# Mutating a minibinder against a hemerythrin-like protein

The surface covered by the binder was a largely helical face of a hemerythrin-like domain-containing protein from Sphaerotilaceae, with nonpolar and aromatic side chains set among charged ones and loops at its edges. The binder was a 78-residue miniprotein.

Target sequence: MSTLAWTDELVLNQPELDHTHEEFVALLNRYGDALDRGEDALPAFRELLAHTEEHFAMEERWMAATGFEPENCHSSQHAMVLNVMREVVRYADDLGDREPLTIVRTELSQWFPGHAEMMDAALVYTMQQRGFDPKTGECRDPAASALTASDAGTGAPREAVSACGSTTCGH

Starting binder: SEERRAFIELIRLLRELAEDSPEFFYGHAEERAGRRPAEFRGDSRRARLMRRLIDAYEAYERRGDKAPLVEALRAFLQ

The two are predicted to dock like this:
């Protein structure tokens, strides 16, 4: 039995993010399988953590490019989850204490679907409204990028954040 | 230790971030930005404890101060 089943409820219809989320679920399940088999789960958990660091960094680059404030509720959840995961590794490595590693599996599996359905879906929606293409880092709809700025671009309704091609994205 | 126990309980509350947190994280971020969402004015026991836990975790991240986190978790478990 998998730790987290991939279902249609997790699909956000953004190919890069859906692929990254499929990888997250697969790595979570590999870590969970190691626990179930009584094997050392720490190596699989490290792979999950490294993937999660890249996963969240990608989303945060997209949030910056599409006008989210640098400190927002989505990035705050990312920071908390990463800090918990890093502390789990520290307990195992530095203190020889594997209990956190054995219990965080269920909590991550229960946290992720809600996070994706609420916060990642909101990011995907914003990307669609701004015509943002994650392959190029540019917005396709200049009207959605209504603010004019340097070609390096700035984001957010306040020009604090943007990387939408040669124009600043509006709020 | 008290710190270890607080950490174990923080792990066990992680899923509640997704169940309660969109309104709380949006409300908390909006409050710092001077905007307050309508659902933030909830005064349920759960809402108050979750805000307290978020604040305690931020104190831990900023200063390494685990005492508020331990106290917030203890209150949540009661």
């Amino acid at each position: 039995m998998s730790t987290l089943a991939w279902t249609d409820e997790l699909v956000l219809n953004q190919p890069e993010l859906d692929h990254t989320h499929e990888e997250f679920v697969a790595l979570l399940n590999r870590y969970g399988d190691a626990l179930d088999r009584g094997e050392d789960a720490l190596p699989a958990f490290r792979e999950l953590l490294a993937h999660t660091e890249e996963h969240f960094a990608m989303e945060e680059r997209w949030m910056a490019a599409t006008g989210f404030e640098p400190e927002n509720c989505h990035s705050s959840q990312h920071a908390m989850v990463l800090n918990v995961m890093r502390e789990v590794v520290r307990y195992a490595d530095d203190l020889g204490d594997r209990e956190p590693l054995t219990i965080v599996r269920t909590e991550l599996s229960q946290w992720f679907p809600g996070h994706a359905e609420m916060m990642d879906a909101a990011l995907v929606y914003t990307m669609q409204q701004r015509g943002f293409d994650p392959k190029t880092g540019e917005c396709r709809d200049p009207a959605a990028s209504a603010l004019t700025a340097s070609d390096a671009g700035t984001g957010a309704p306040r020009e604090a954040v943007s990387a939408c091609g040669s124009t600043t994205c509006g709020h | 230790s008290e710190e270890r126990r607080a950490f174990i309980e923080l792990i066990r509350l992680l899923r509640e971030l997704a169940e309660d947190s969109p309104e709380f994280f949006y409300g908390h971020a909006e409050e710092r930005a001077g905007r307050r969402p309508a659902e933030f004015r909830g005064d349920s026991r759960r809402a108050r404890l979750m805000r307290r836990l978020i604040d305690a975790y931020e104190a831990y991240e900023r200063r390494g101060d685990k005492a508020p986190l331990v106290e917030a978790l203890r209150a949540f478990l009661q």

Nothing here was measured: the structures were predicted, and every effect on binding was a computational judgment of the modelled interface. Each design was built on, and compared with, the best one so far, called the reference. All mutations were in the binder.

## 1. I8L, E16A, Y26R

Ile8 and Glu16 lay in the binder's first helix and Tyr26 in the following loop. The starting design had no reliable placement on the target, so none had assignable contacts. Predicted affinity was essentially unchanged. The variant could not be placed either, and the starting design remained the reference.

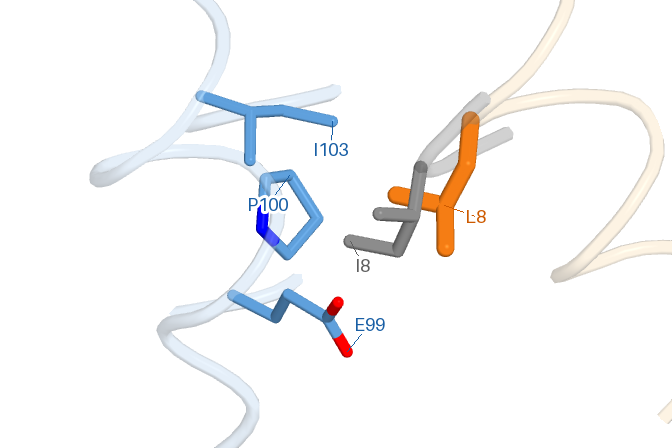
I8L beside target Glu99, Pro100 and Ile103, with the old side chain gray, the new one orange and target residues blue. Dashes in these pictures mark polar contacts in a single prediction; the description keeps to bonds found in a majority of the models.

## 2. R35Q

This mutation removed a positive charge from the binder's long loop, where Arg35 had no known partner. Predicted binding was stronger, and the design became the reference. The binder now had a definable position, but Gln35 made no persistent contact with the target, so the contacts did not explain the gain.

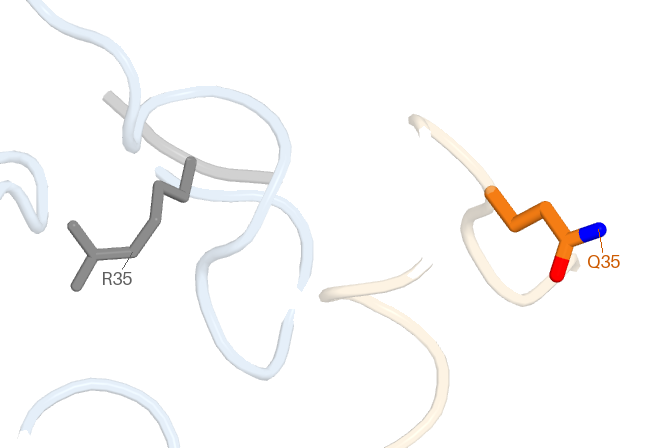
R35Q in superposition, with no target residue near enough to draw.

## 3. E3D, S21Q, P22K

Glu3, in the first helix, sat near the like charge of target Glu87. In the loop, Ser21 grazed target Met118 and Pro22 had no regular partner. Predicted affinity fell sharply, and the binder lost its defined position. Aspartate preserved the unfavorable charge, and replacing proline may have loosened the loop, but the three effects could not be separated.

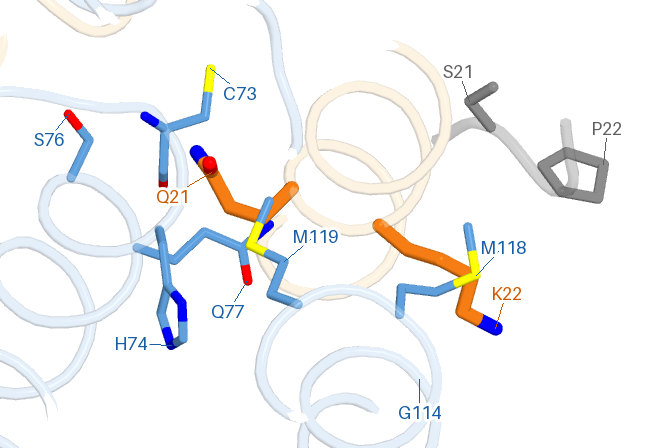
S21Q and P22K in superposition, near target Gln77, Met118 and Met119.

## 4. I8L, E31P, L69Y

Ile8 packed against target Ile103, while loop residue Glu31 brushed target Tyr125, Thr126 and Val161. Leu69, in the third helix, had no lasting target contact. Predicted affinity was much higher, and all three mutations were carried forward in the new reference.

The binder shifted, with Leu8 reaching target Pro100 as well as Ile103. Tyr69 lightly touched target Glu87, and Pro31 had no stable partner. A backbone hydrogen bond appeared between binder Arg15 and target Glu107, and binder Tyr57 bonded to the backbone of target Glu87. Leucine may have fitted the nonpolar patch better, and proline may have stiffened the loop. None could be credited alone, and I8L had brought no evident gain among the mutations of design 1.

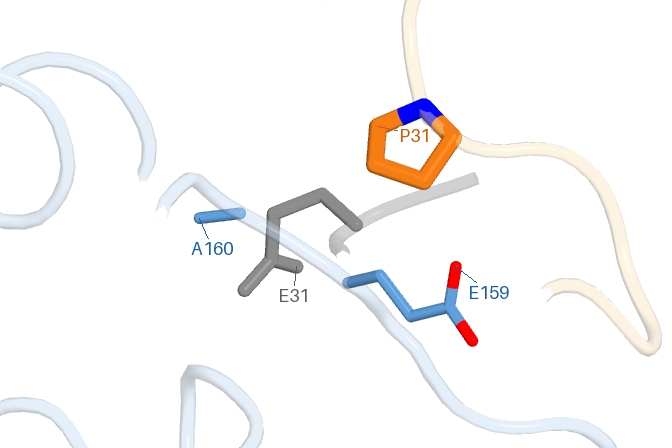
E31P in superposition, near target Glu159 and Ala160.

## 5. F7L, A33Y, A38Q

From the first helix, Phe7 nestled among target Val84, Glu87, Val88, Tyr91 and Pro100. In the loop, Ala33 had no consistent partner and Ala38 skimmed target Cys164 and Gly165. Predicted binding was far weaker.

Leu7 no longer reached either valine, and neither new loop residue engaged the target. The binder moved, losing the hydrogen bonds gained in design 4 and another from its Arg51 to target Ser76. Leucine plausibly underfilled a site suited to an aromatic ring, although F7L was not tested alone.

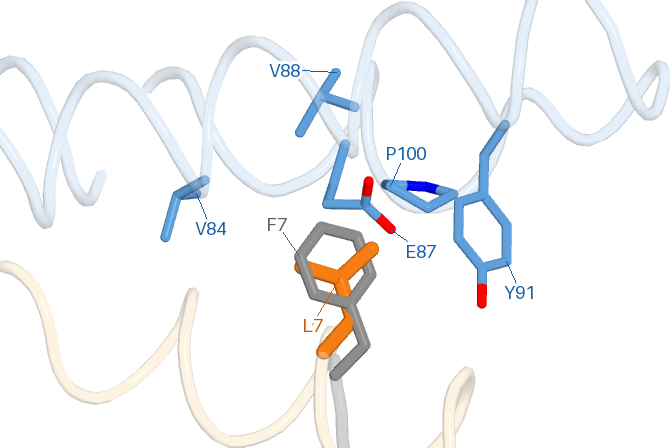
F7L among target Val84, Glu87, Val88, Tyr91 and Pro100.

## 6. E61K

Glu61, in the second helix, made only glancing contact with target Arg86. Reversing its charge lowered predicted affinity greatly.

Lys61 found no partner, and the binder shifted. Its Phe25 met target Met119, but its Leu8 left target Ile103, its Arg51 lost a salt bridge to target Glu71, and its Tyr57 lost the bond to the Glu87 backbone. With target Arg86 and Arg90 nearby, a negative charge probably mattered more here than the light contact suggested.

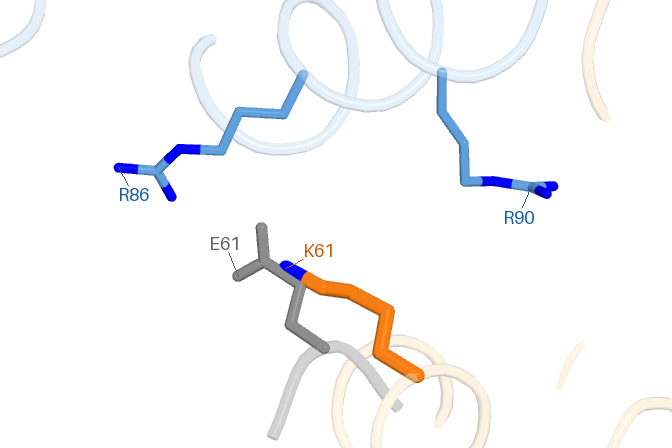
E61K near target Arg86 and Arg90.

## 7. A18V, F24R, Y26W

Ala18, in the first helix, rested against target Trp111, Gly114 and His115. Loop residues Phe24 and Tyr26 had no persistent contacts. Predicted affinity held about level, and the reference was kept.

In a shifted arrangement, Val18 exchanged Trp111 for target Met118, while binder Leu17 took up Trp111. Trp26 met target Ala122, and Arg24 stayed unengaged. The site apparently accommodated a slightly larger nonpolar residue by rearranging, without net benefit.

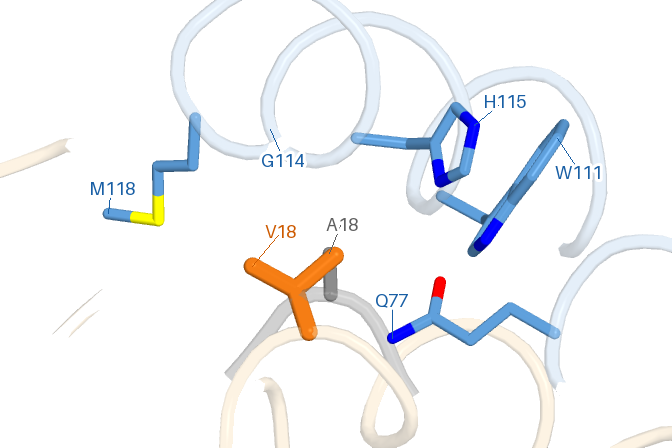
A18V beside target Trp111, Gly114, His115 and Met118.

## 8. R4H, Q35G, I54N

Arg4, in the first helix, lay against target Tyr91 and formed salt bridges with target Asp97 and Glu99. Ile54, in the second, packed on target Ser76 and Ala79, while Gln35 had no regular partner. Predicted affinity dropped steeply, and no dependable placement remained. Shorter, mostly neutral histidine would replace those salt bridges poorly, and asparagine would give up nonpolar packing. Either change, or a more flexible loop, could have been responsible.

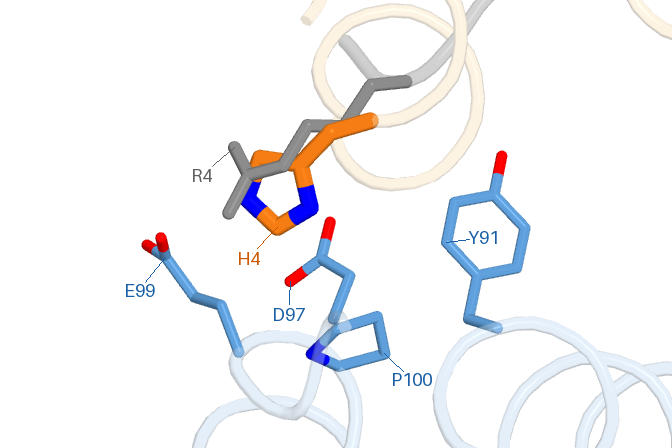
R4H near target Tyr91, Asp97, Glu99 and Pro100.

## 9. R4F, Y26V, L53Q

Here the mutations replaced Arg4, with its salt bridges, the unengaged Tyr26, and Leu53, which leaned on target Met80 from the second helix. Predicted binding was much weaker, with no trustworthy position for the binder. Phenylalanine might pack on target Tyr91 but cannot pair with carboxylates, and glutamine is a polar partner for methionine. Both Arg4 replacements fitted a need for positive charge, though neither was isolated.

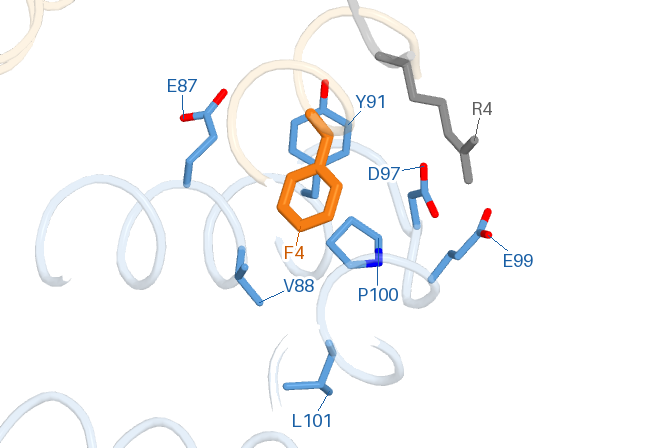
R4F in superposition, near target Tyr91, Asp97 and Glu99.

## 10. G34I, Q35N, P37S

Of these loop residues, only Pro37 consistently touched the target, at Gly165 and Thr167. The result was a large fall in predicted affinity.

Ile34 reached target Gln129, while Asn35 and Ser37 had no stable partners. The shifted binder gained packing on target Trp111, Met118 and Tyr125, but lost that of its Leu8 on Ile103, Met50 on Met80 and Arg51 on Glu71. An altered loop may have drawn the helices away from more valuable contacts.

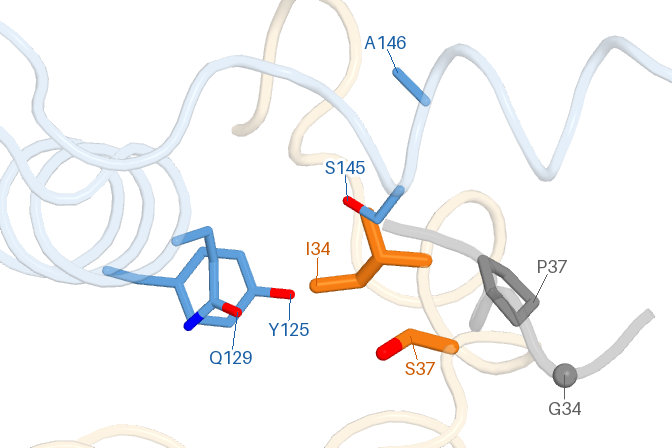
P37S and G34I in superposition, with target Tyr125, Gln129, Ser145 and Ala146.

## 11. A38Q

Ala38, lightly touching target Cys164 and Gly165, was now mutated alone. Predicted affinity hardly moved, and the reference stood. The binder shifted and Gln38 made no lasting contact, so that touch seemed dispensable. This pointed to F7L or A33Y as the likelier cause of the loss in design 5.

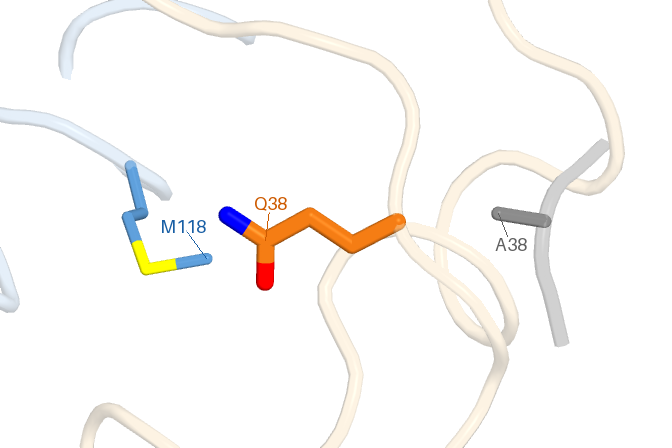
A38Q in superposition, with target Met118.

## 12. E39N

Loop residue Glu39 had no steady partner on the target. Removing its charge left predicted binding about the same, and the mutation was not kept. Although the binder shifted, Asn39 was equally unengaged, as would be expected outside the interface.

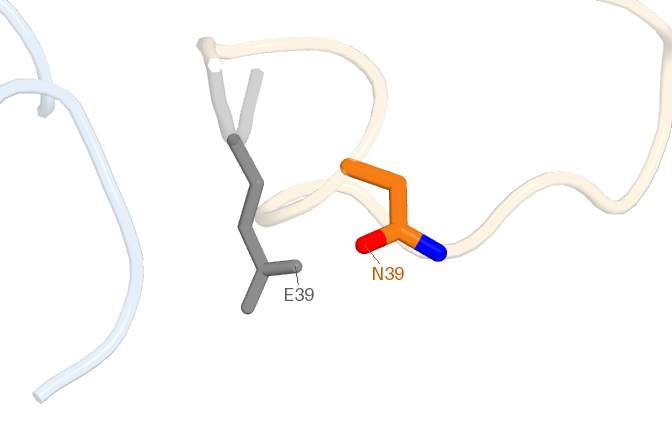
E39N in superposition, with no target residue within drawing range.

## 13. R12Y, Y26F, E61L

Arg12, in the first helix, brushed target Ile103 and Glu107. Tyr26 had no regular contact, and Glu61 lay at the edge of target Arg86. Predicted affinity was far lower, and the binder could no longer be placed reliably. As in design 6, the acid near Arg86 was gone, which may have mattered even without a charge reversal. Losing Arg12 near Glu107 could also have contributed.

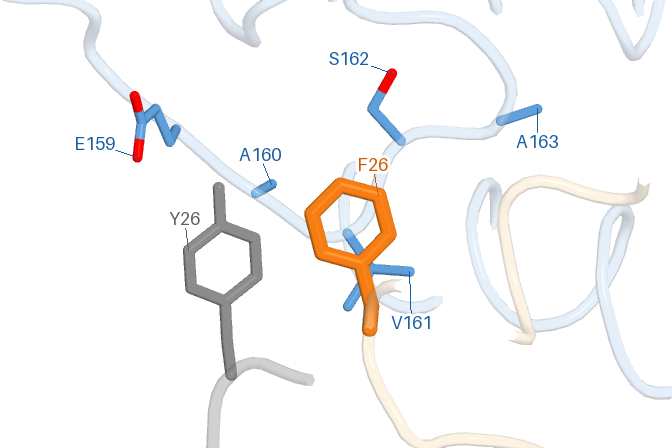
Y26F in superposition, near target Glu159 through Ala163.

## 14. S21A, P22R, Q35R

Ser21 just reached target Met118, whereas Pro22 and Gln35 had no enduring contacts. Predicted binding was weaker.

The binder shifted so that Ala21 packed on target Met119, Arg22 grazed Met118, and Leu17 met target Trp111. Arg35 remained unpartnered. The added contacts did not explain the decline, but undoing the mutation from design 2 was a plausible cause, as was losing Pro22.

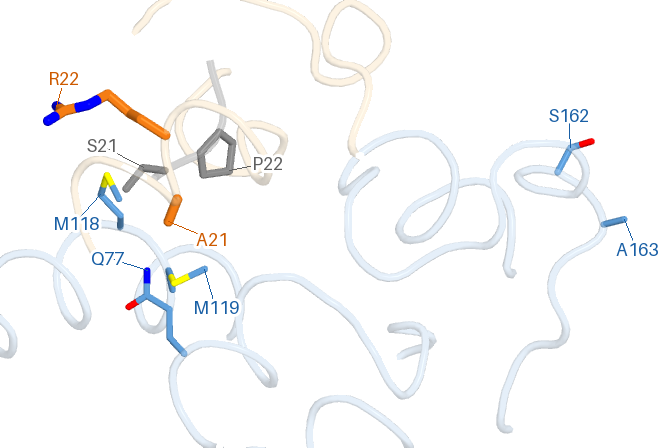
S21A and P22R near target Gln77, Met118 and Met119.

## 15. P37S

Pro37, which packed on target Gly165 and Thr167, was replaced on its own. Predicted affinity showed no appreciable change, and the reference was retained. The binder shifted and Ser37 kept neither contact, suggesting that this packing contributed little. The loss in design 10 therefore more likely involved G34I or Q35N.

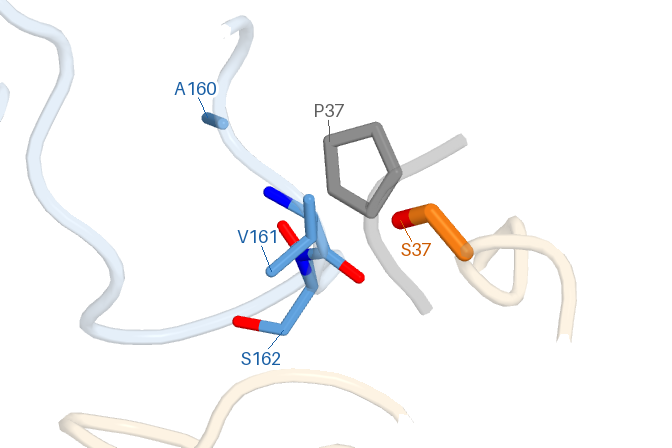
P37S in superposition, near target Ala160, Val161 and Ser162.

## What the predictions favored

Design 4 was the best overall, carrying I8L, E31P, R35Q and L69Y. Its interface was confidently modelled, and its predicted binding was far stronger than at the start.

Final binder: SEERRAFLELIRLLRELAEDSPEFFYGHAEPRAGQRPAEFRGDSRRARLMRRLIDAYEAYERRGDKAPYVEALRAFLQ

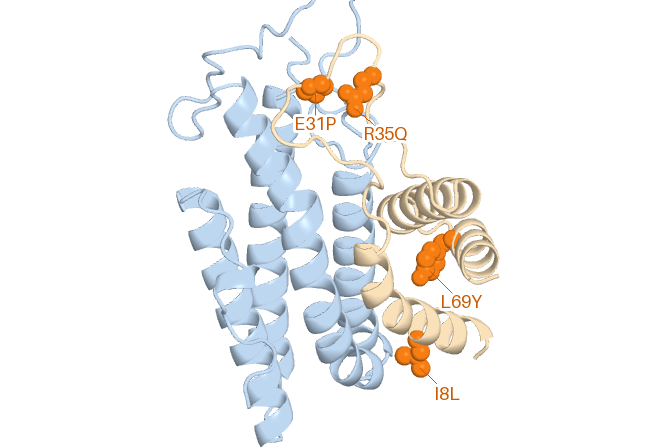
The final complex, with the target pale blue, the binder pale orange and side chains that differ from the start as orange spheres.

The predictions favored an interface carried by the binder's first two helices, though many positions were tested only in combination or not at all. In the first helix, aromatic Phe7 and aliphatic Leu8, Leu10, Ile11, Leu14 and Leu17 covered the target's nonpolar strip of Met80, Val84, Val88, Pro100, Ile103 and Val104. A small nonpolar residue at binder position 18 suited target Gly114 and His115. In the second helix, Met50, Leu53 and Ile54 supplied nonpolar packing around target Ala79 and Met80, while Tyr57 hydrogen-bonded to target Glu87.

Complementary charges bordered this core: binder Arg4 with target Asp97 and Glu99, Arg15 with Glu107, Arg51 with Glu71, and Glu61 near Arg86. In the binder's loop, glutamine was preferred to arginine at position 35, while positions 37 to 39 tolerated the single substitutions tried.

The clearest thing to avoid was a positive charge at binder position 61. Less certainly, the predictions argued against shrinking Phe7, removing the charge of Arg4, making positions 53 or 54 polar, and gaining loop contacts at the expense of the helices.